Q: The target is a bacterial enoyl reductase (ER) domain-containing protein, with this sequence: MKAAFFKEHGGAEKILYDDYRDPVPEATEVVVRVRACALNHVDMLLLDGRFPPPEGLPHVNGCEVTGTVEATGAAATGLSRGQRVIIFPGLACGHCEYCLRGERTVCVRYGYLGAHKDGGYAELVKAPAANILPLPDAISFEAGAALPLAMLTSWHALVAQAEVRPGQTVLVQAAGSGVGSAAIQIARLCGARVMTTVGSDDKIEFARSLGAEHVVNYRRQDFVDEAKKWTAKRGVDVVVEHIGGDTFERSVSALTRLGKLLTIGSHDTHWGRVDLRHLYSKNLRIIGTNLGTILELRTILDHVVEGRLRPVIDRAFPLKETGAAVQYVLDRKNKGKVLLLP

The starting minibinder is: MADVMEALDFSDIVEKFSELEESGIADSEDPAEKAGKLIKEVVEIVWKDDEEKLREFREENGIDLSEEELYEEVKEGIKYIWGNLVIQSNI

This is the structural model for those sequences.
């Protein structure tokens, strides 16, 4: 089958579009005919070698896939050829202590489709039958392919980990990020009041359009001071943080009593300092989050059908133009998800 | 079933990656070369030069592999851990 793959690390010029081995499903696996696949920043890390693919080269990128069932392994039941599906990208072993506890995202062998295994930059991809969800007819293949990473991670953090309640106040760092734009929408859906940060004034209206009540340009204003003004000196109930460093430390100081900081990434630095007096004097919680569950992805699909959550899509490229699509994202030209259509 | 991946001390490996990154010992303008150097150095720290530690690792974890097989399994496990740290920090 045709795929976009690379045999050596480098830039977009290393991507080949050619014949590639057809996936052969194990008994509990499914082959999906790809209709849409989203690009992600991790795809660039695999391409340039910052993330060496565990199965080696050649490698097919693509973590976020929608398509139709092409074939099923002998033990893969409940799926029919031609059925519209979305693939949950998280791969768990099913037998380690954490899988047995039901905490699959911290499996000792946790992997991602399109990183640890060949992914959706192809006409066909295989995945475990357990990772396959029906895609509602109301959701296009394109819209569905924009959901499984940033939207799912933000959902798990805010809904499952922080348990955001109506009337709570939430600070979301970096509204323009994938996590930031998803987290604003999800916090609003939970009934929270939302403030967020931006790095430039031209992003203020974008952040408001997602449901942010208060938008702080952190180059002009101190977001801790603004959080306190906005909450009448109380502080916020929840912070969504994925930057690290000084932003992490200041995010902790913005929390009210019993507040929760959700740490879900470390874009600037993997270090963060904490004044422990904030923690023990306010009974704060700092909570790590890694992706989400397959049931949460199904719940997100229901909200997308009802118009309560929306993916942000820039444009689509034909699969044969994957090199151009990758370069478009490397040049930072995109405003939202970029898709490949086989 | 003795899985090398389950036997590796994840927290210790994460700490070693952080220490080596901050030291600059693996710095390179080529990202693939930098990642390869970091992985290699952590493998050497986990694996190298202490026959007693190697024997203890095999015995404590019930691993029945040749030295060459175990080296490759440790290398692949550390590469896997590195990849997970990179993807999680960049979601």
């Amino acid at each position: 089958m045709k795929a976009a793959f690379f045999k050596e690390h480098g830039g977009a010029e290393k991507i080949l579009y050619d014949d590639y081995r057809d996936p052969v499903p194990e008994a509990t696996e499914v082959v999906v005919r790809v209709r849409a696949c989203a690009l992600n920043h991790v795809d660039m890390l695999l391409l340039d070698g910052r993330f060496p693919p565990p199965e080696g080269l050649p490698h097919v990128n693509g973590c976020e896939v929608t398509g139709t069932v092409e074939a099923t392994g002998a033990a893969a039941t409940g799926l029919s050829r031609g059925q519209r599906v979305i693939i949950f990208p998280g791969l768990a072993c099913g037998h380690c202590e954490y899988c047995l506890r039901g905490e699959r995202t911290v499996c000792v062998r946790y992997g991602y489709l399109g990183a640890h295994k060949d992914g959706g930059y192809a006409e066909l991809v295989k995945a475990p039958a357990a990772n396959i969800l029906p895609l509602p007819d109301a959701i296009s293949f394109e819209a569905g392919a924009a959901l499984p990473l940033a939207m799912l991670t933000s959902w798990h953090a805010l809904v499952a980990q922080a348990e955001v309640r109506p009337g709570q106040t939430v600070l979301v760092q970096a509204a323009g990020s994938g996590v930031g734009s998803a987290a604003i929408q999800i916090a609003r859906l939970c009934g929270a009041r939302v403030m967020t940060t931006v790095g430039s004034d031209d992003k203020i209206e974008f952040a408001r359009s997602l449901g942010a009540e208060h938008v702080v340009n952190y180059r002009r204003q101190d977001f801790v001071d603004e959080a306190k003004k906005w909450t009448a000196k109380r502080g916020v109930d929840v912070v969504v943080e994925h930057i690290g460093g000084d932003t992490f430390e200041r995010s902790v100081s913005a929390l009210t009593r019993l507040g929760k900081l959700l740490t879900i990434g470390s874009h600037d630095t993997h270090w963060g300092r904490v004044d422990l007096r904030h923690l023990y004097s306010k009974n704060l919680r700092i909570i790590g989050t890694n992706l989400g569950t397959i049931l949460e992805l199904r719940t997100i699909l229901d909200h997308v059908v009802e118009g309560r959550l929306r993916p942000v899509i820039d444009r689509a490229f034909p699969l044969k133009e994957t090199g151009a699509a990758v370069q478009y994202v490397l040049d930072r030209k995109n405003k939202g998800k970029v898709l490949l259509l086989p | 079933m003795a899985d090398v991946m389950e036997a590796l001390d994840f927290s210790d490996i994460v700490e070693k990656f952080s220490e080596l990154e901050e030291s600059g010992i693996a710095d390179s303008e080529d990202p693939a070369e930098k990642a390869g150097k970091l992985i290699k150095e952590v493998v050497e720290i986990v694996w190298k030069d202490d026959e007693e530690k190697l024997r203890e690792f095999r015995e404590e974890n019930g691993i029945d592999l040749s030295e060459e097989e175990l080296y490759e399994e440790v290398k692949e496990g550390i590469k896997y851990i590195w990849g997970n740290l990179v993807i999680q920090s960049n979601i």

A: All structures and binding effects here are predicted from computer models of the interface, not measured.

Q: Tell me whether the binder edit S89A affects how it binds the target.

A: It seems to: predicted binding weakens. S89, in binder helix 3, only grazes target G265, S266 and H267. Alanine removes its hydroxyl, and the variant has no reliable pose, so the contacts don't explain the loss. The starting design remains the template.

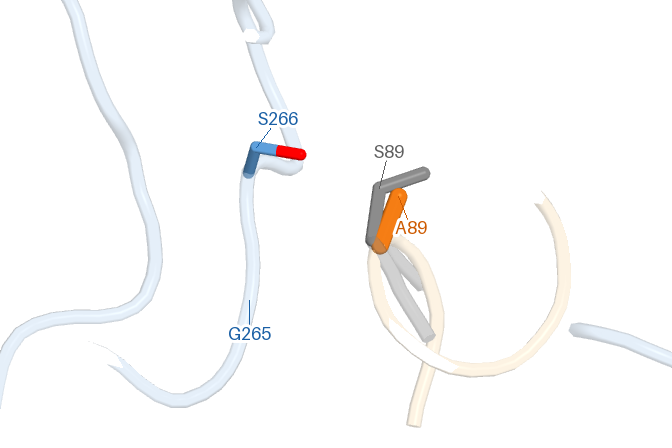
S89A beside target G265 and S266, with the old side chain gray, the new one orange and target residues blue. In every panel, a dashed line is a polar contact in that particular model; the text counts only contacts that most of the models share.

Q: Relative to the template, is the variant with D3E, A32R, A35N and Q88V a tighter or a looser binder?

A: Much looser, by prediction. In the template, D3 forms a salt bridge with target R109, and Q88 rests against target N290. The helix 2 alanines lie against the target's H9, G49, R50 and P52, where larger side chains might not fit. The variant can't be placed with confidence, and no single edit can be blamed.

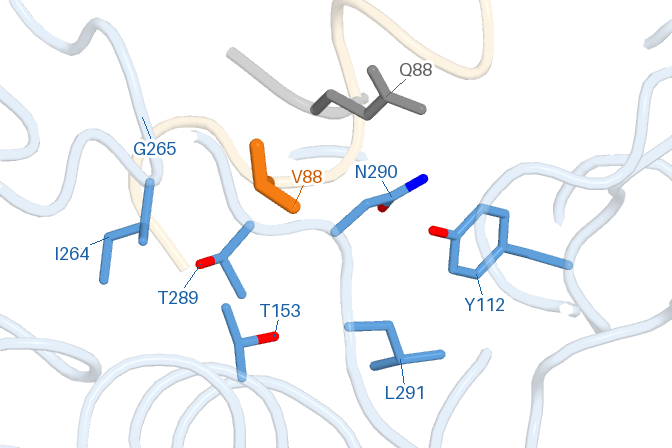
Q88V near target Y112, I264, T289 and N290.

Q: Does combining E6N, E76W, N84E and I91R improve binding?

A: No, it is a large predicted regression, with no dependable pose. In the template, E6 touches target V108, E76 skims target P54, and I91 meets target T153. N84 hydrogen-bonds to target H116 and the Y110 backbone. Glutamate lacks asparagine's hydrogen-bond donor, which could be part of the cost.

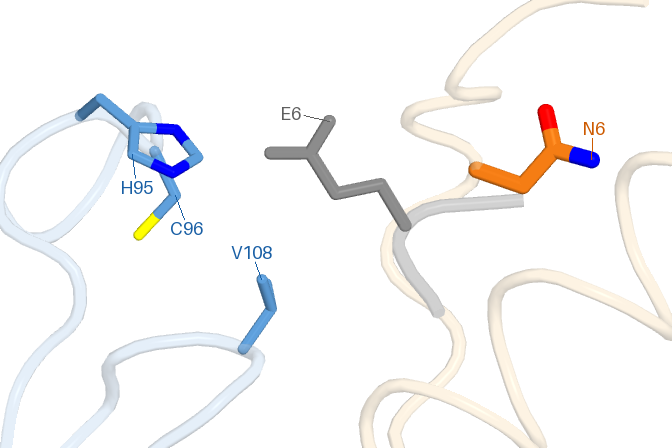
E6N near target H95, C96 and V108, with the variant laid onto the template's pose.

Q: Does M1G have any effect on binding?

A: It seems to: predicted binding improves greatly, and this becomes the template. M1, at the tip of the binder's N-terminal loop, has no stable contact, while G1 just brushes target H95. Binder N84 also loses its hydrogen bond to target H116. Shedding a bulky side chain may help the loop settle, but the contacts don't account for so large a gain.

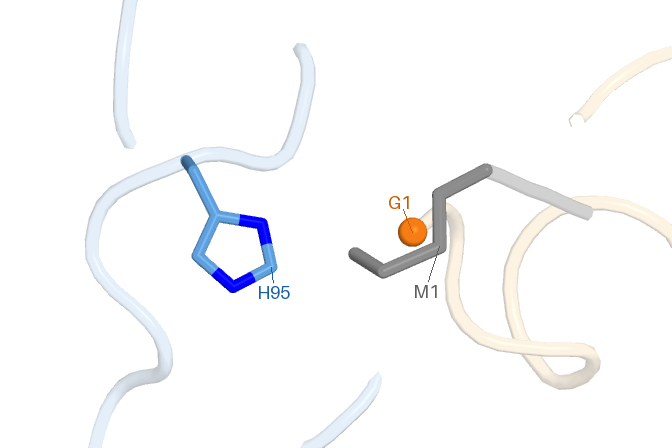
M1G beside target H95.

Q: Is the variant with N61Q and I87F tighter or looser than the template?

A: Tighter, in the model, so both edits carry forward. Position 61, in helix 2, has no steady contact before or after. In helix 3, I87 sits against target V42, F51 and Y112; phenylalanine keeps these and reaches C63, A115 and L149. Its ring plausibly fills this hydrophobic pocket better, though it isn't tested alone.

Elsewhere, binder D3 gains target V108, the backbone of binder E73 bonds to target R109, and N84 recovers its hydrogen bond. Binder M5 and P31 lose some packing.

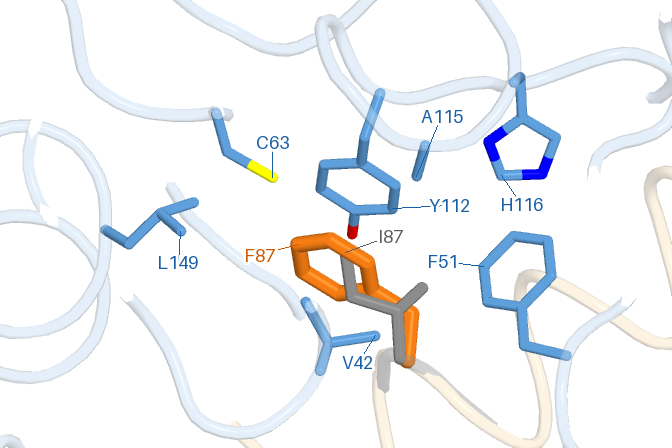
I87F among target V42, F51, C63, Y112, A115 and L149.

Q: Does S89A represent an improvement on this template?

A: No; predicted binding is neither better nor worse, and the template stands. S89 now bonds to target S266 through both backbone and side chain. Alanine gives up the hydroxyl bond but makes backbone bonds with target S266 and H267. The hydroxyl looks dispensable here, although the same edit hurts the starting design, so its effect apparently depends on context.

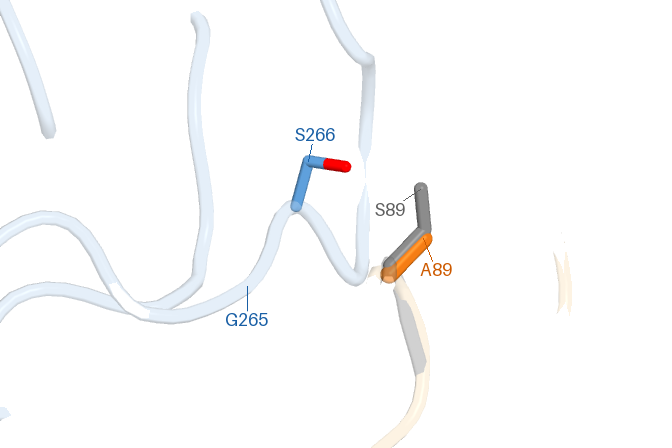
S89A next to target G265 and S266.

Q: Tell me whether G1S, I45Q, E72Q and E76L together affect binding.

A: They seem to: computed binding improves, and all four enter the template. The backbone of S1 hydrogen-bonds to target H95, which glycine only brushes. Binder positions 45 and 72 make no lasting contact either way. In helix 3, E76L trades a salt bridge with target R109 for packing on target P54, whose nonpolar ring suits leucine. Binder Q88 also gains packing on target I264. The credit can't be divided among the edits.

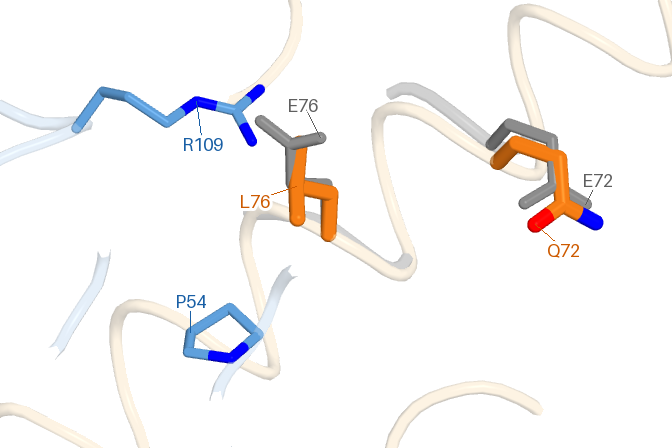
E76L and E72Q near target P54 and R109.

Q: Is the N90A variant a tighter or a looser binder?

A: Neither; predicted affinity about matches the template, which stays. N90, at the end of helix 3, lies against target H41 and L45, and alanine retains only H41. Binder I91 gains a backbone bond to target H267, while Q88 loses its packing on target I264. The asparagine side chain appears to add little.

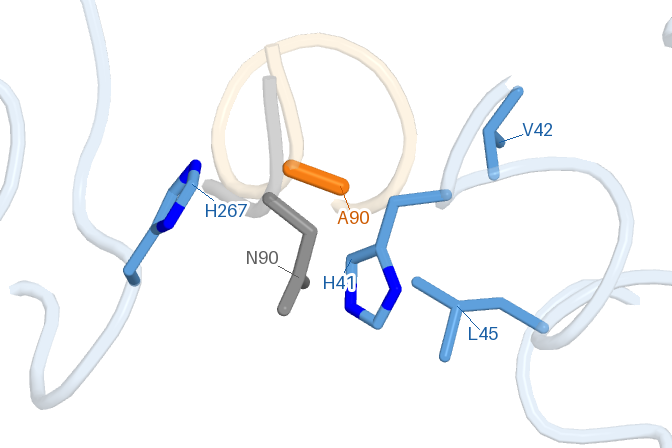
N90A near target H41, V42, L45 and H267.

Q: Are S1L and E73I together an improvement?

A: No, the model shows a large regression. L1 leaves target H95 to lie against target R109. E73, in helix 3, has a salt bridge and a backbone hydrogen bond with that arginine, and isoleucine keeps neither. Binder D3 also loses its salt bridge to R109 and its packing. New contacts from binder A2, M5 and I91 apparently can't make up for stripping the arginine of these acidic partners.

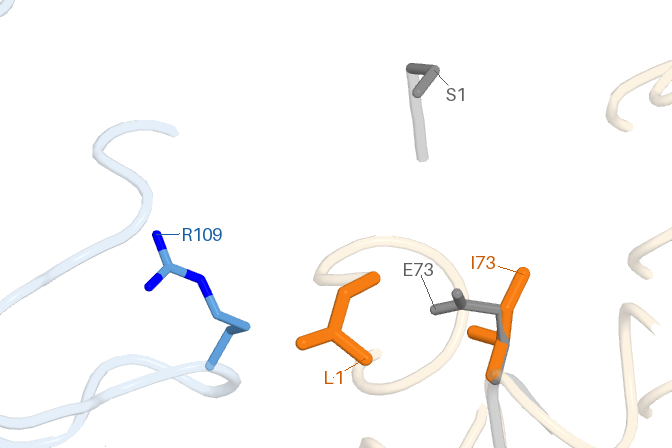
S1L and E73I around target R109, with the old binder laid onto the new pose.

Q: Do E22F, P31I, A32L and K79R change how the binder binds?

A: They seem to: predicted binding weakens sharply, and no trustworthy pose emerges. In the template, E22 in helix 1 hydrogen-bonds to target W271, which phenylalanine's side chain cannot do. P31 skirts target D48 to R50, A32 sits against target H9 and G49, and K79 rests on target P54. Crowding at position 32 is possible, as in round 2, but neither round isolates it.

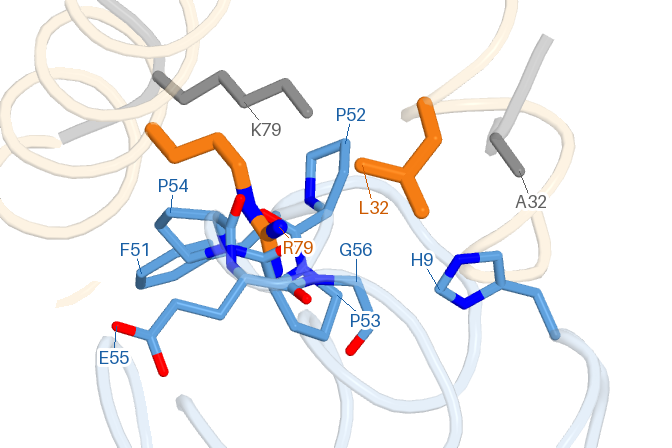
A32L and K79R near target H9 and F51 to G56, with the variant laid onto the template's pose.

Q: With S1D, E73D, Y80I and S89N, is the binder tighter or looser?

A: Looser, by prediction. D1 and D73 preserve the contacts of the residues they replace. Y80, in helix 3, spreads across target P54, R109, Y110, G111 and H116, whereas the smaller isoleucine misses Y110 and G111. N89 still bonds to target S266 but drops the backbone pairing with S266 and H267, and binder Q88 lets go of target I264 and T289. Either the lost ring or the loosened helix end could be responsible.

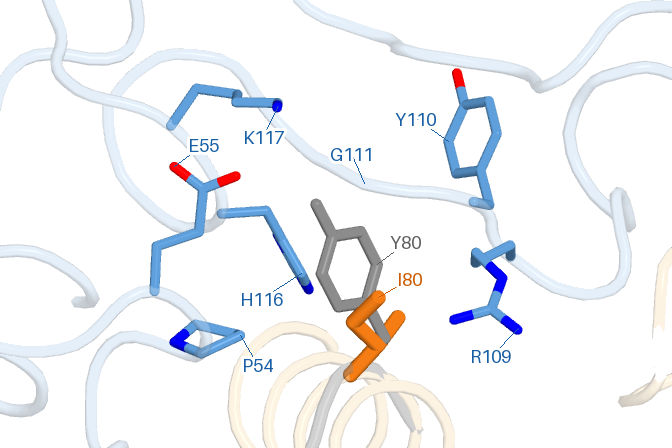
Y80I among target P54, R109, Y110, G111 and H116.

Q: Does the set S1H, A32D, L76Y and N84Q represent an improvement?

A: No, a predicted regression. H1 loses the bond to target H95. D32 keeps alanine's contacts, so a somewhat larger residue can fit there, and Y76 stays on target P54 while adding a hydrogen bond to target E55. The longer Q84 bonds to the backbone of target V108 and Y110 but gives up H116. Binder D3 and E6 come off target V108, with M5 and E6 meeting target R109 instead. The cost may lie at position 84 or in this rearranged loop.

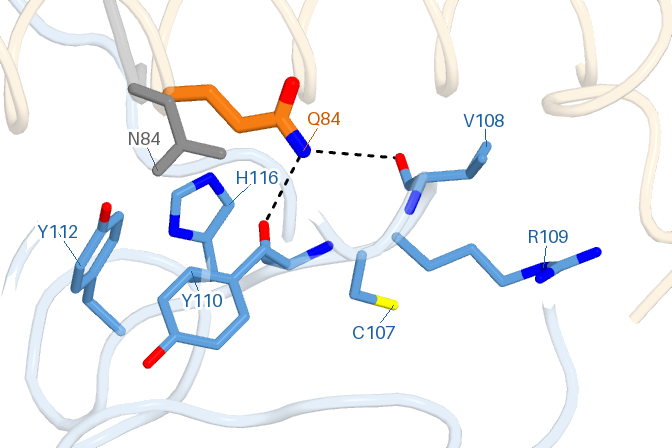
N84Q near target V108, Y110 and H116.

Q: Tell me whether D3E with F87L affects binding.

A: It seems to: modelled binding weakens. E3 retains the charge but loses aspartate's salt bridge with target R109 and its packing, ending up barely touching target H95. The backbone bonds from binder S1 and E73 go too. L87 reaches only target V42, F51 and Y112, as isoleucine does. That supports the case for a ring in this pocket, though either edit could cause the loss.

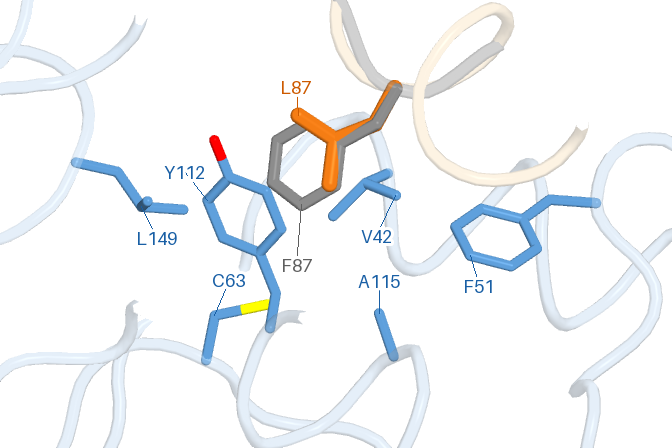
F87L among target V42, F51, C63, Y112, A115 and L149.

Q: Is the variant with S1G, V4P, G36N and Q88E tighter or looser?

A: Neither; computed affinity is close to the template's, so the edits aren't kept. G1 loses the bond to target H95, position 4 still just grazes target R109, and N36 adds packing on target P52. Q88 bonds to the backbone of target I264 and T289, while glutamate, unable to donate such bonds, turns to target N290. Binder I91 swaps target T153 for a backbone bond to H267. These changes may be minor, or may cancel.

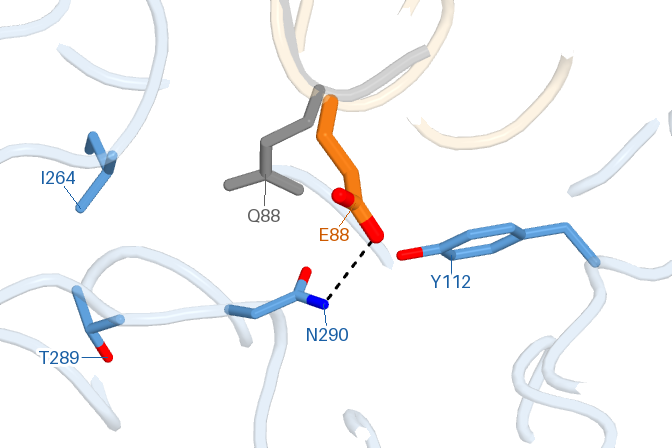
Q88E near target Y112, I264, T289 and N290.

Q: Does S89R improve on the template?

A: No; binding is predicted to be about the same, and serine stays. Arginine keeps the backbone pairing with target S266 and H267, packs against S266, and bonds to the backbone of target S266 and D268. The extra contacts bring no clear gain, perhaps because pinning down a long, flexible side chain has its own cost.

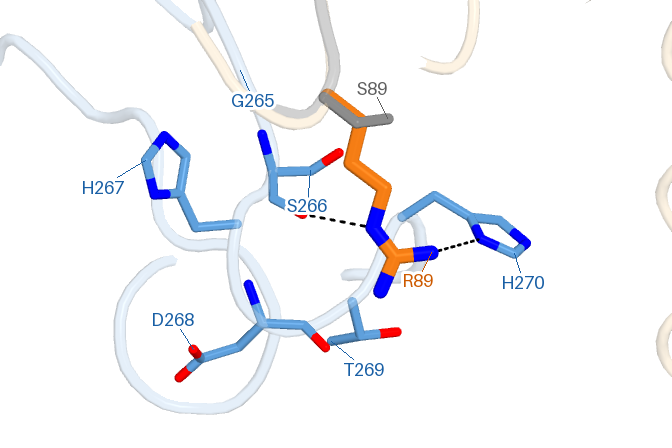
S89R alongside target G265 to H270.

Q: Does E73W affect binding?

A: It seems to: predicted binding weakens greatly. Glutamate's salt bridge and backbone bond with target R109 both vanish, and tryptophan finds no steady partner. Binder D3, E6 and Y80 also lose some packing, although K79 gains a bond to the backbone of target P54. This lone edit echoes E73I in round 9, suggesting that an acid here helps organize the interface around R109.

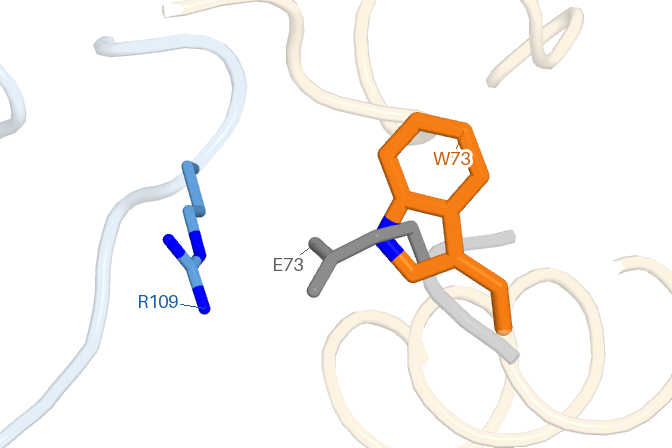
E73W beside target R109.

Q: Which design comes out best overall?

A: The template from round 7, predicted to bind far better than the start, with a confidently modelled interface. Its net edits are M1S, I45Q, N61Q, E72Q, E76L and I87F, giving: SADVMEALDFSDIVEKFSELEESGIADSEDPAEKAGKLIKEVVEQVWKDDEEKLREFREEQGIDLSEEELYQEVKLGIKYIWGNLVFQSNI

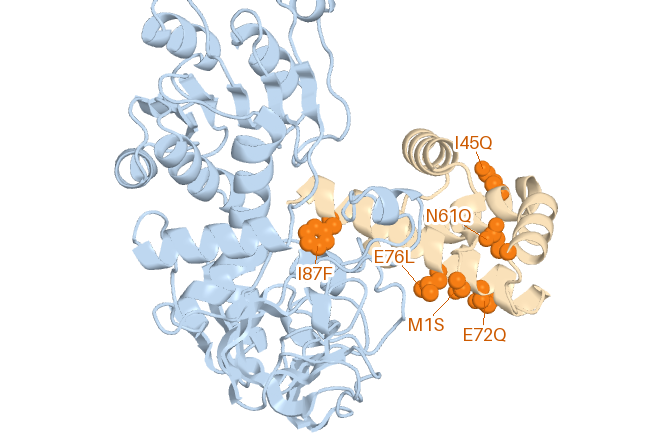
The final complex, with the target pale blue, the binder pale orange and side chains that differ from the start as orange spheres.

Q: What does this target want from a binder?

A: The predictions favor acidic side chains at binder positions 3 and 73, facing target R109, with aspartate at 3. Helix 3 carries most of the interface: phenylalanine at 87 in the pocket around target F51 and Y112, tyrosine at 80 across target Y110 and G111, asparagine at 84 bonding to target Y110 and H116, and leucine at 76 on target P54. Most of these preferences are inferred from combined edits.

Position 1 does best with glycine or serine. On the later templates, 89 tolerates alanine or arginine, both of which keep its backbone paired with target S266 and H267, and 90 tolerates alanine.

The predictions argue most clearly against replacing the acid at 73 with a hydrophobic residue. More tentatively, they disfavor bulk at 1 or 32 and giving up the aromatic rings at 80 and 87.